Mutating a nanobody against a bacterial aldolase

The target is an aldolase from unclassified Alphaproteobacteria, or possibly one domain of it: MNGFTRRERAFEAKFLHDEELKFRINTKRNHLFGLWAAGLLGYKSEKAERYIAEVILADCQKTHEDDVLHKVLRDLKAAKIKISEHRIRKELGKCWEAACEMVMNDKEL

The starting nanobody, numbered sequentially along its chain, is: DVQLQESGGGLVQAGGSLRLSCAASGSTARFIQEGWWRQAPGKEREFVARIIAKARTHLADSVKGRFTISIDSAENTLALQMNRLKPEDTAVYYCFAESFNYYWGQGTQVTVSS

All structures and effects on binding described here come from computation, and none has been measured.

What does E98→L + S99→F + F100→M + Y102→R do to the nanobody's CDR3 loop? In the starting sequence, our working design, E98 forms a salt bridge with the target's K28, and the backbones of S99 and F100 hydrogen-bond to that same lysine. F100 also rests against the target's H31 and L35, while Y102 hydrogen-bonds to its R24 and lies against D106.

Result: The set is predicted to be severely damaging, and the mutant has no reliable bound pose. Losing the charge that pairs with K28 may contribute, but no single mutation can be blamed.

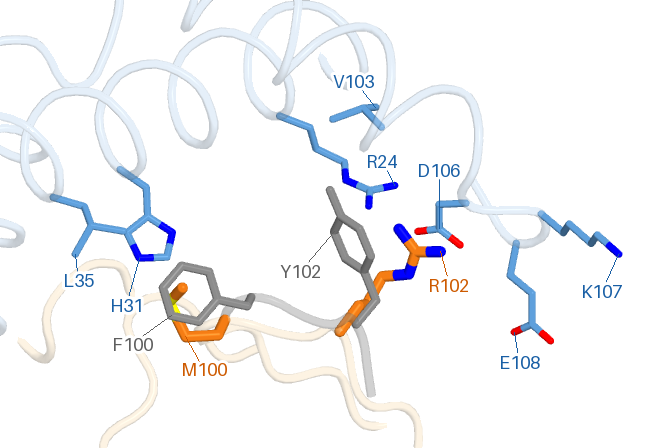
Y102→R and F100→M are overlaid on the earlier pose near the target's R24, H31, L35 and D106, with old side chains in gray, new ones in orange and target residues in blue. In every panel, a dashed line is a polar contact in that particular model; some don't hold up in repeat predictions, and the text doesn't count them.

What about S99→R alone? This CDR3 serine reaches the target's K28 through its backbone.

Result: This mutation, too, is predicted to be very damaging, with no convincing placement on the target. An arginine could make the same backbone bond, so the contacts do not explain the loss.

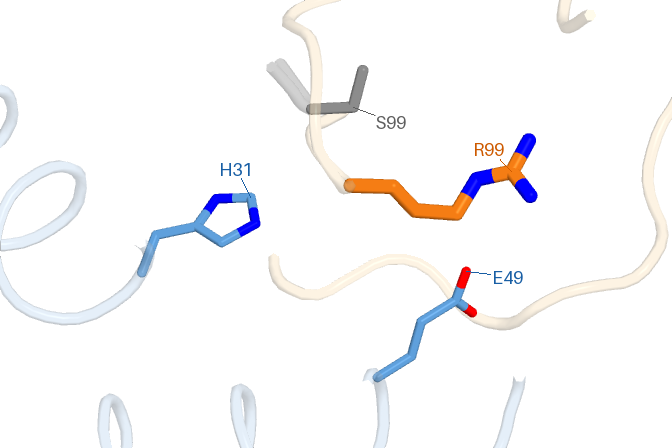
S99→R is shown with the target's H31 and E49.

How does A53→V + N101→R fare? The nanobody's A53, in CDR2, touches the target's own A53 and L57. N101, in CDR3, has no consistent partner.

Result: The pair is predicted to be highly damaging. Both side chains grow, but without a trustworthy pose we cannot tell whether either is in the way.

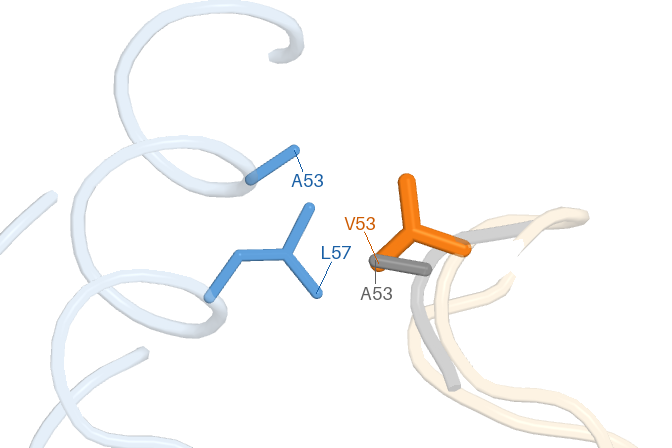
A53→V is overlaid on the earlier pose beside the target's A53 and L57.

What happens with I32→P + R50→M + F100→H + Y102→K? I32, in CDR1, sits against the target's H31 and I56. R50, in CDR2, pairs with the target's E20 and leans on F23. In CDR3, F100 meets the target's K28, H31 and L35, and Y102 its R24 and D106.

Result: No dependable complex emerges, and the combination is predicted to be severely damaging. Methionine cannot replace a salt bridge, and proline restricts the backbone, so there are several possible causes.

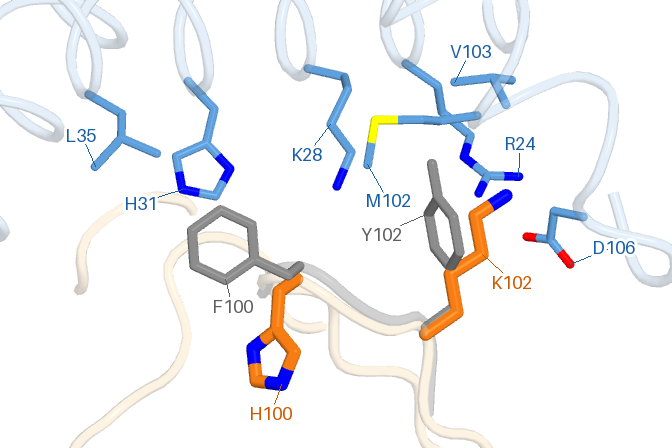
F100→H and Y102→K are overlaid on the earlier pose near the target's R24, K28, H31, L35 and D106.

What is the effect of R56→I? This CDR2 arginine lies against the target's C60.

Result: The swap is predicted to be damaging, though less drastically. The isoleucine finds the target's L57 and Q61 in place of C60, while over in CDR3 the backbone bond from S99 to the target's K28 disappears. The new packing may come with a shift that costs more than it gains.

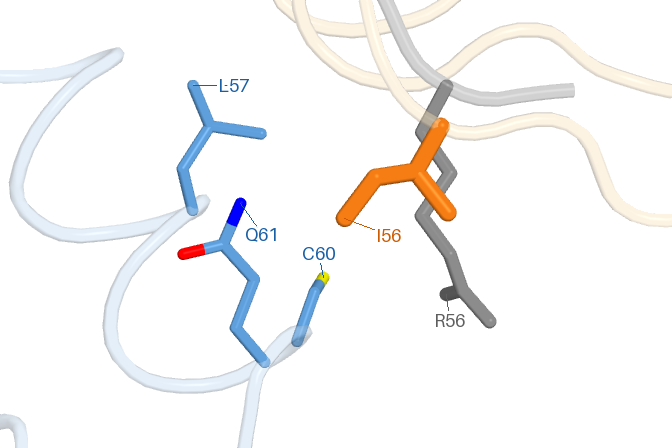
R56→I is shown with the target's L57, C60 and Q61.

And I32→L + S99→L? I32 contacts the target's H31 and I56, and S99 supplies a backbone bond to its K28.

Result: Together they are predicted to be very damaging, leaving the binding mode uncertain. Leucine branches differently from isoleucine and is bulkier than serine, but the two effects cannot be separated.

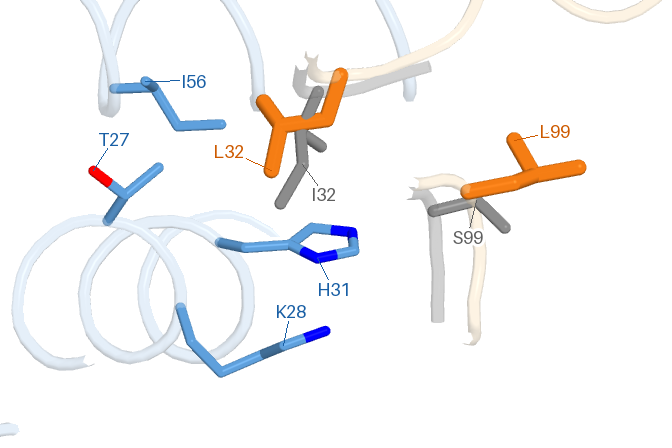
I32→L and S99→L are overlaid on the earlier pose near the target's T27, K28, H31 and I56.

What does A53→G do? The methyl group of this nanobody alanine meets the target's A53 and L57.

Result: Removing it is predicted to be highly damaging, and the mutant cannot be placed with confidence. Glycine offers no side chain to this nonpolar patch and makes the loop more flexible, and either could account for the loss.

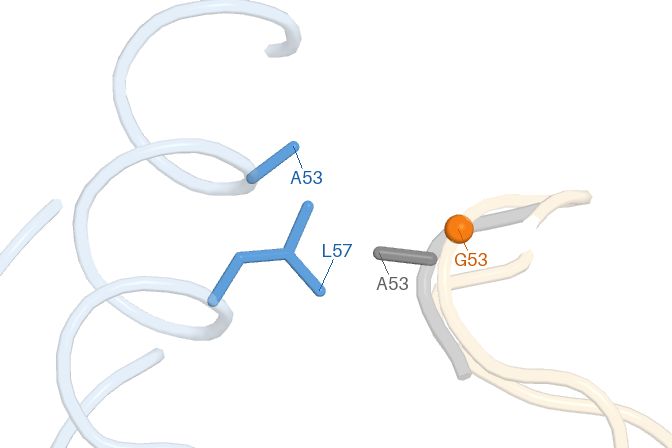
A53→G is overlaid on the earlier pose next to the target's A53 and L57.

How about Q33→Y + E98→D + S99→G + Y102→R? Q33, in CDR1, touches the target's F23. E98 and S99 hold the target's K28, and Y102 meets its R24 and D106.

Result: The prediction is again strongly damaging, with no settled pose. Aspartate keeps the negative charge on a shorter reach and glycine loosens the loop, though neither is tested alone.

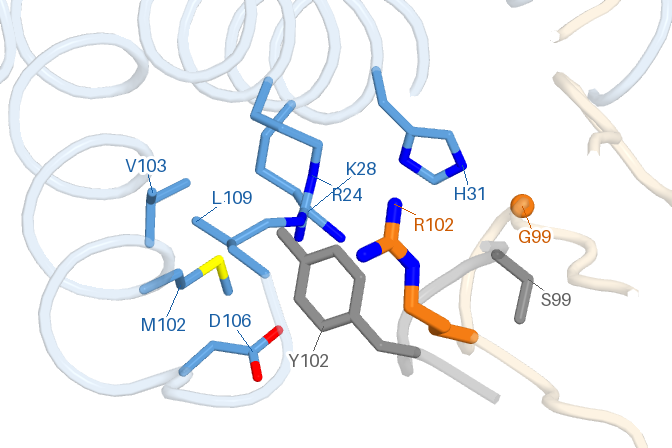
Y102→R and S99→G are shown near the target's R24, K28, H31 and D106.

What comes of R30→K + I32→G + S99→R + F100→Y? R30, in CDR1, forms a salt bridge with the target's E49. I32 and F100 both press on the target's H31, reaching I56 and L35 respectively, and S99 and F100 bond to its K28.

Result: This mutant yields no credible complex, and its mutations are predicted to be severely damaging. Stripping away the I32 side chain is one plausible cause among several. The working design is still the starting sequence.

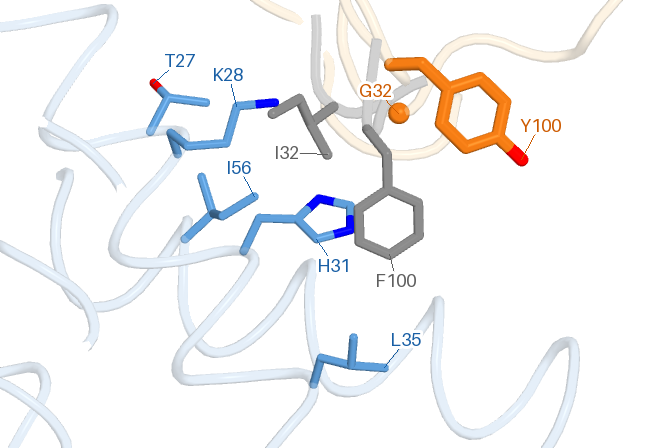
F100→Y and I32→G are shown with the target's T27, K28, H31, L35 and I56.

What does R30→S + S99→R + N101→R + Y102→R bring? R30 pairs with the target's E49, S99 bonds to its K28, N101 has no steady contact, and Y102 meets the target's R24 and D106.

Result: The combination is predicted to be advantageous and becomes the working design. R102 forms a salt bridge with the target's E20 and a backbone hydrogen bond to D106, although it lies against the like-charged R24. S30, R99 and R101 only graze the target. Elsewhere, E98 gains a salt bridge to the target's R24, and the nanobody's A53 reaches the target's I56.

The new charge pairs may explain the gain, but no mutation earns individual credit. Notably, S99→R is very damaging alone yet accommodated here, so its effect seems to depend on its companions.

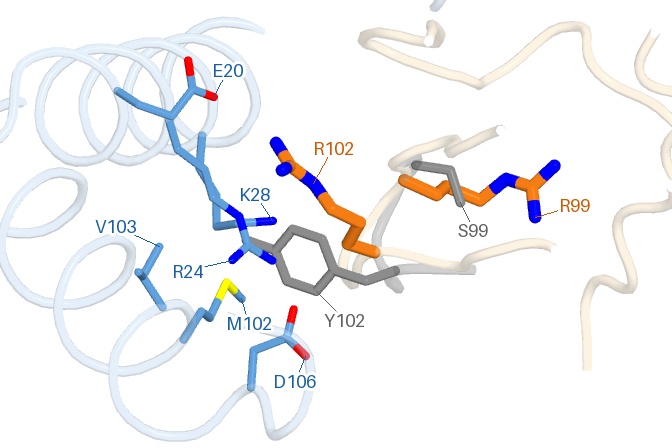
Y102→R and S99→R are shown with the target's E20, R24, K28 and D106.

What follows from R101→S in this new background? The CDR3 arginine only brushes the target's K28 and D106.

Result: The mutation is predicted to be very damaging, and the pose becomes unreliable. Such faint contacts do not explain this. R101 may support the loop's shape, or its charge may act at a distance.

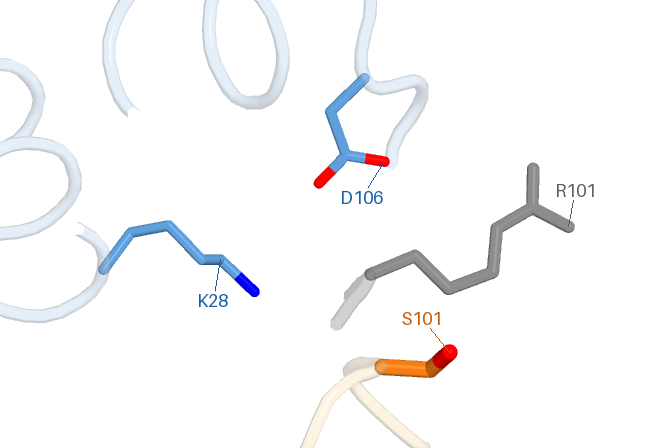
R101→S is shown near the target's K28 and D106.

How does CDR2 respond to A53→V + R56→Y? The nanobody's A53 now contacts the target's A53, I56 and L57, while R56 only skims L57, C60 and Q61.

Result: This pair is predicted to be advantageous, and both mutations join the working design. V53 keeps the same partners and Y56 settles against the target's C60. In CDR3, R99 gains contact with the target's H31 and a salt bridge to E49, and F100 reaches M102. In exchange, I32 loses the target's T27, F100 loses L32, and R102 loses its bridge to E20.

Valine and an aromatic ring probably cover this largely nonpolar stretch more fully, though their shares are unknown. A53→V was also part of a damaging pair earlier, so context may matter here too.

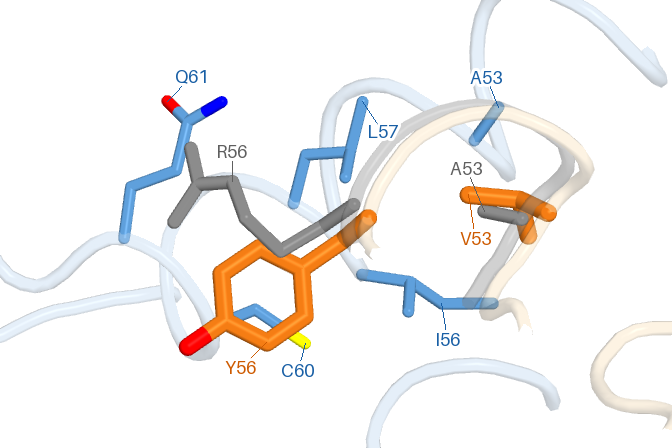
A53→V and R56→Y are shown with the target's A53, I56, L57, C60 and Q61.

What does Q33→V change? In the working design, this CDR1 glutamine makes only glancing contact with the target's F23, R24 and T27.

Result: Valine is predicted to be advantageous and is carried forward. It packs against the target's F23, while Y56 adds contact with Q61 and R102 regains its salt bridge to E20. A compact hydrophobic side chain likely suits the phenylalanine ring better than a flexible polar one.

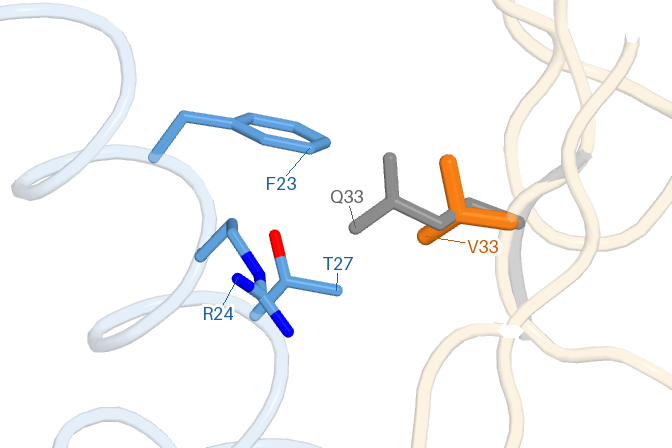
Q33→V is shown with the target's F23, R24 and T27.

What is the outcome of S30→Y + V53→I + F100→M + R102→Y? S30 scarcely reaches the target's E49, and V53 sits on its A53, I56 and L57. F100 bonds to the target's K28 and covers H31, L35 and M102. R102 pairs with the target's E20, lies against R24 and bonds to D106.

Result: Taken together, these are predicted to be strongly damaging. Y30 contacts the target's E49 and I53 keeps valine's partners, but M100 retains only K28 and H31. Y102 hydrogen-bonds to the target's R24 and touches D106 without bridging to E20. Also gone are the A55 contact with the target's L57, the E98 bridge to R24 and the R99 contact with H31. Thinner hydrophobic packing and lost charge pairs probably both contribute.

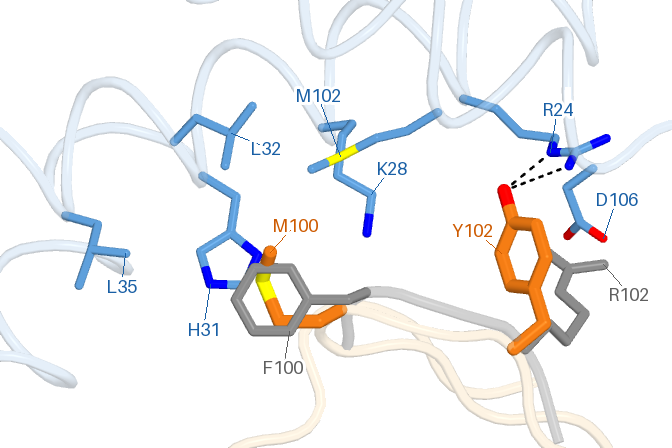
F100→M and R102→Y are shown near the target's R24, K28, H31, L35, M102 and D106.

What does E98→W do? This CDR3 glutamate bridges to the target's R24 and K28, though it also sits near the like-charged D106.

Result: Tryptophan here is predicted to be very damaging. It packs against the target's R24, T27 and K28, and R102 gains a hydrogen bond to the backbone of the target's E108. However, the ring cannot form salt bridges, and F100 loses its bond to the target's K28 along with its hold on L35 and M102. The bulk seems to displace the loop as well as removing a well-placed charge.

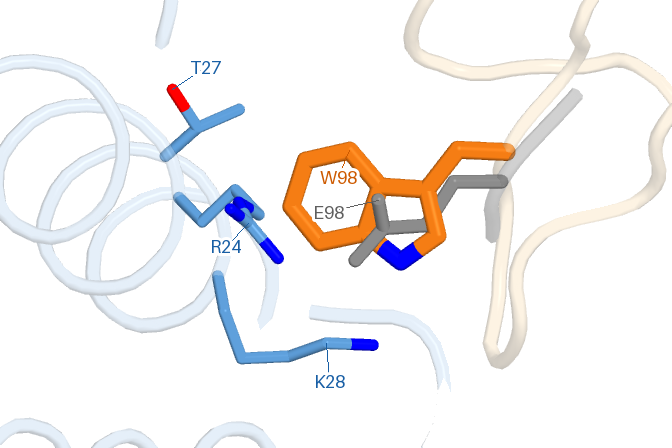
E98→W is shown with the target's R24, T27 and K28.

How does Y56→P fare? The CDR2 tyrosine rests on the target's C60 and Q61.

Result: A heavily damaging effect is predicted. Proline makes no lasting contact, and V53 comes away from the target's A53, I56 and L57. New contacts from the nanobody's F47 to the target's E20, and from F100 to L32, do not compensate. Proline's rigid backbone likely reshapes CDR2 and pulls it off the surface.

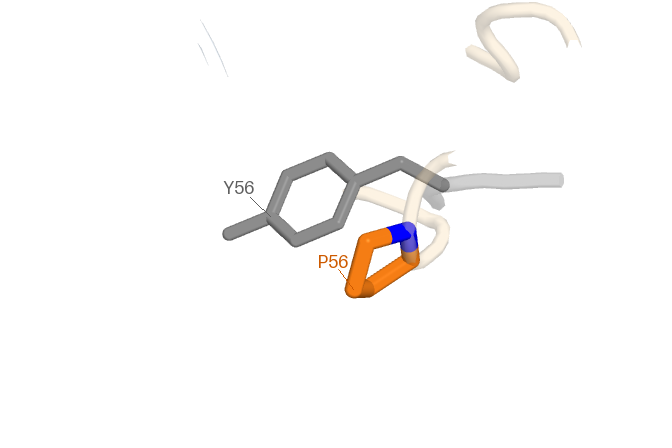
Y56→P is shown with the earlier nanobody laid onto the new pose, and no target residue is close enough to be drawn.

The best design overall carries R30→S + Q33→V + A53→V + R56→Y + S99→R + N101→R + Y102→R. It is predicted to be far better than the start, with a confidently modelled interface.

Its sequence is: DVQLQESGGGLVQAGGSLRLSCAASGSTASFIVEGWWRQAPGKEREFVARIIVKAYTHLADSVKGRFTISIDSAENTLALQMNRLKPEDTAVYYCFAERFRRYWGQGTQVTVSS

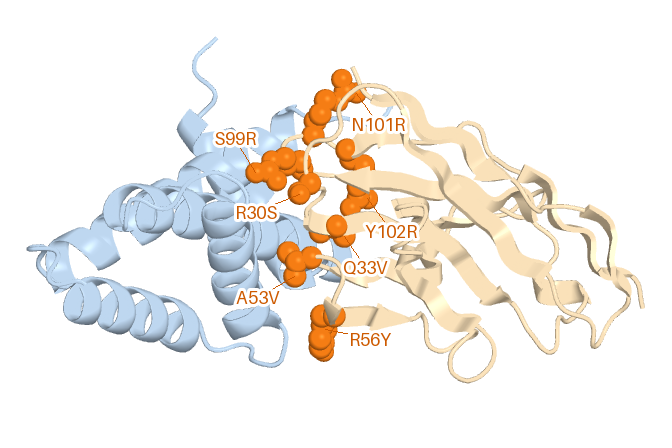
The final complex is shown with the target in pale blue, the nanobody in pale orange and the side chains that differ from the start as orange spheres.

The predictions favor a binder that covers the nonpolar parts of this target's helices and pairs with the charges beside them. For packing, they favor a compact hydrophobic residue such as V33 against the target's F23, V53 on its A53, I56 and L57, and a ring such as Y56 over its C60 and Q61. I32, I52 and A55 complete that surface, and F100 spans the target's H31, L35 and M102.

For charge, they favor an acidic residue at nanobody position 98 facing the target's R24 and K28, with the backbones of positions 99 and 100 also bonding to K28. Arginines at 50 and 102 meet the target's E20, and one at 99 meets its E49, although the arginines at 99 and 102 are supported only in combination with other mutations. R101 appears worth keeping despite its sparse contacts.

The predictions disfavor glycine at nanobody position 53, proline or isoleucine at 56, tryptophan at 98 and serine at 101. They also warn against packing gained in one spot at the expense of the CDR3 bonds to the target's K28.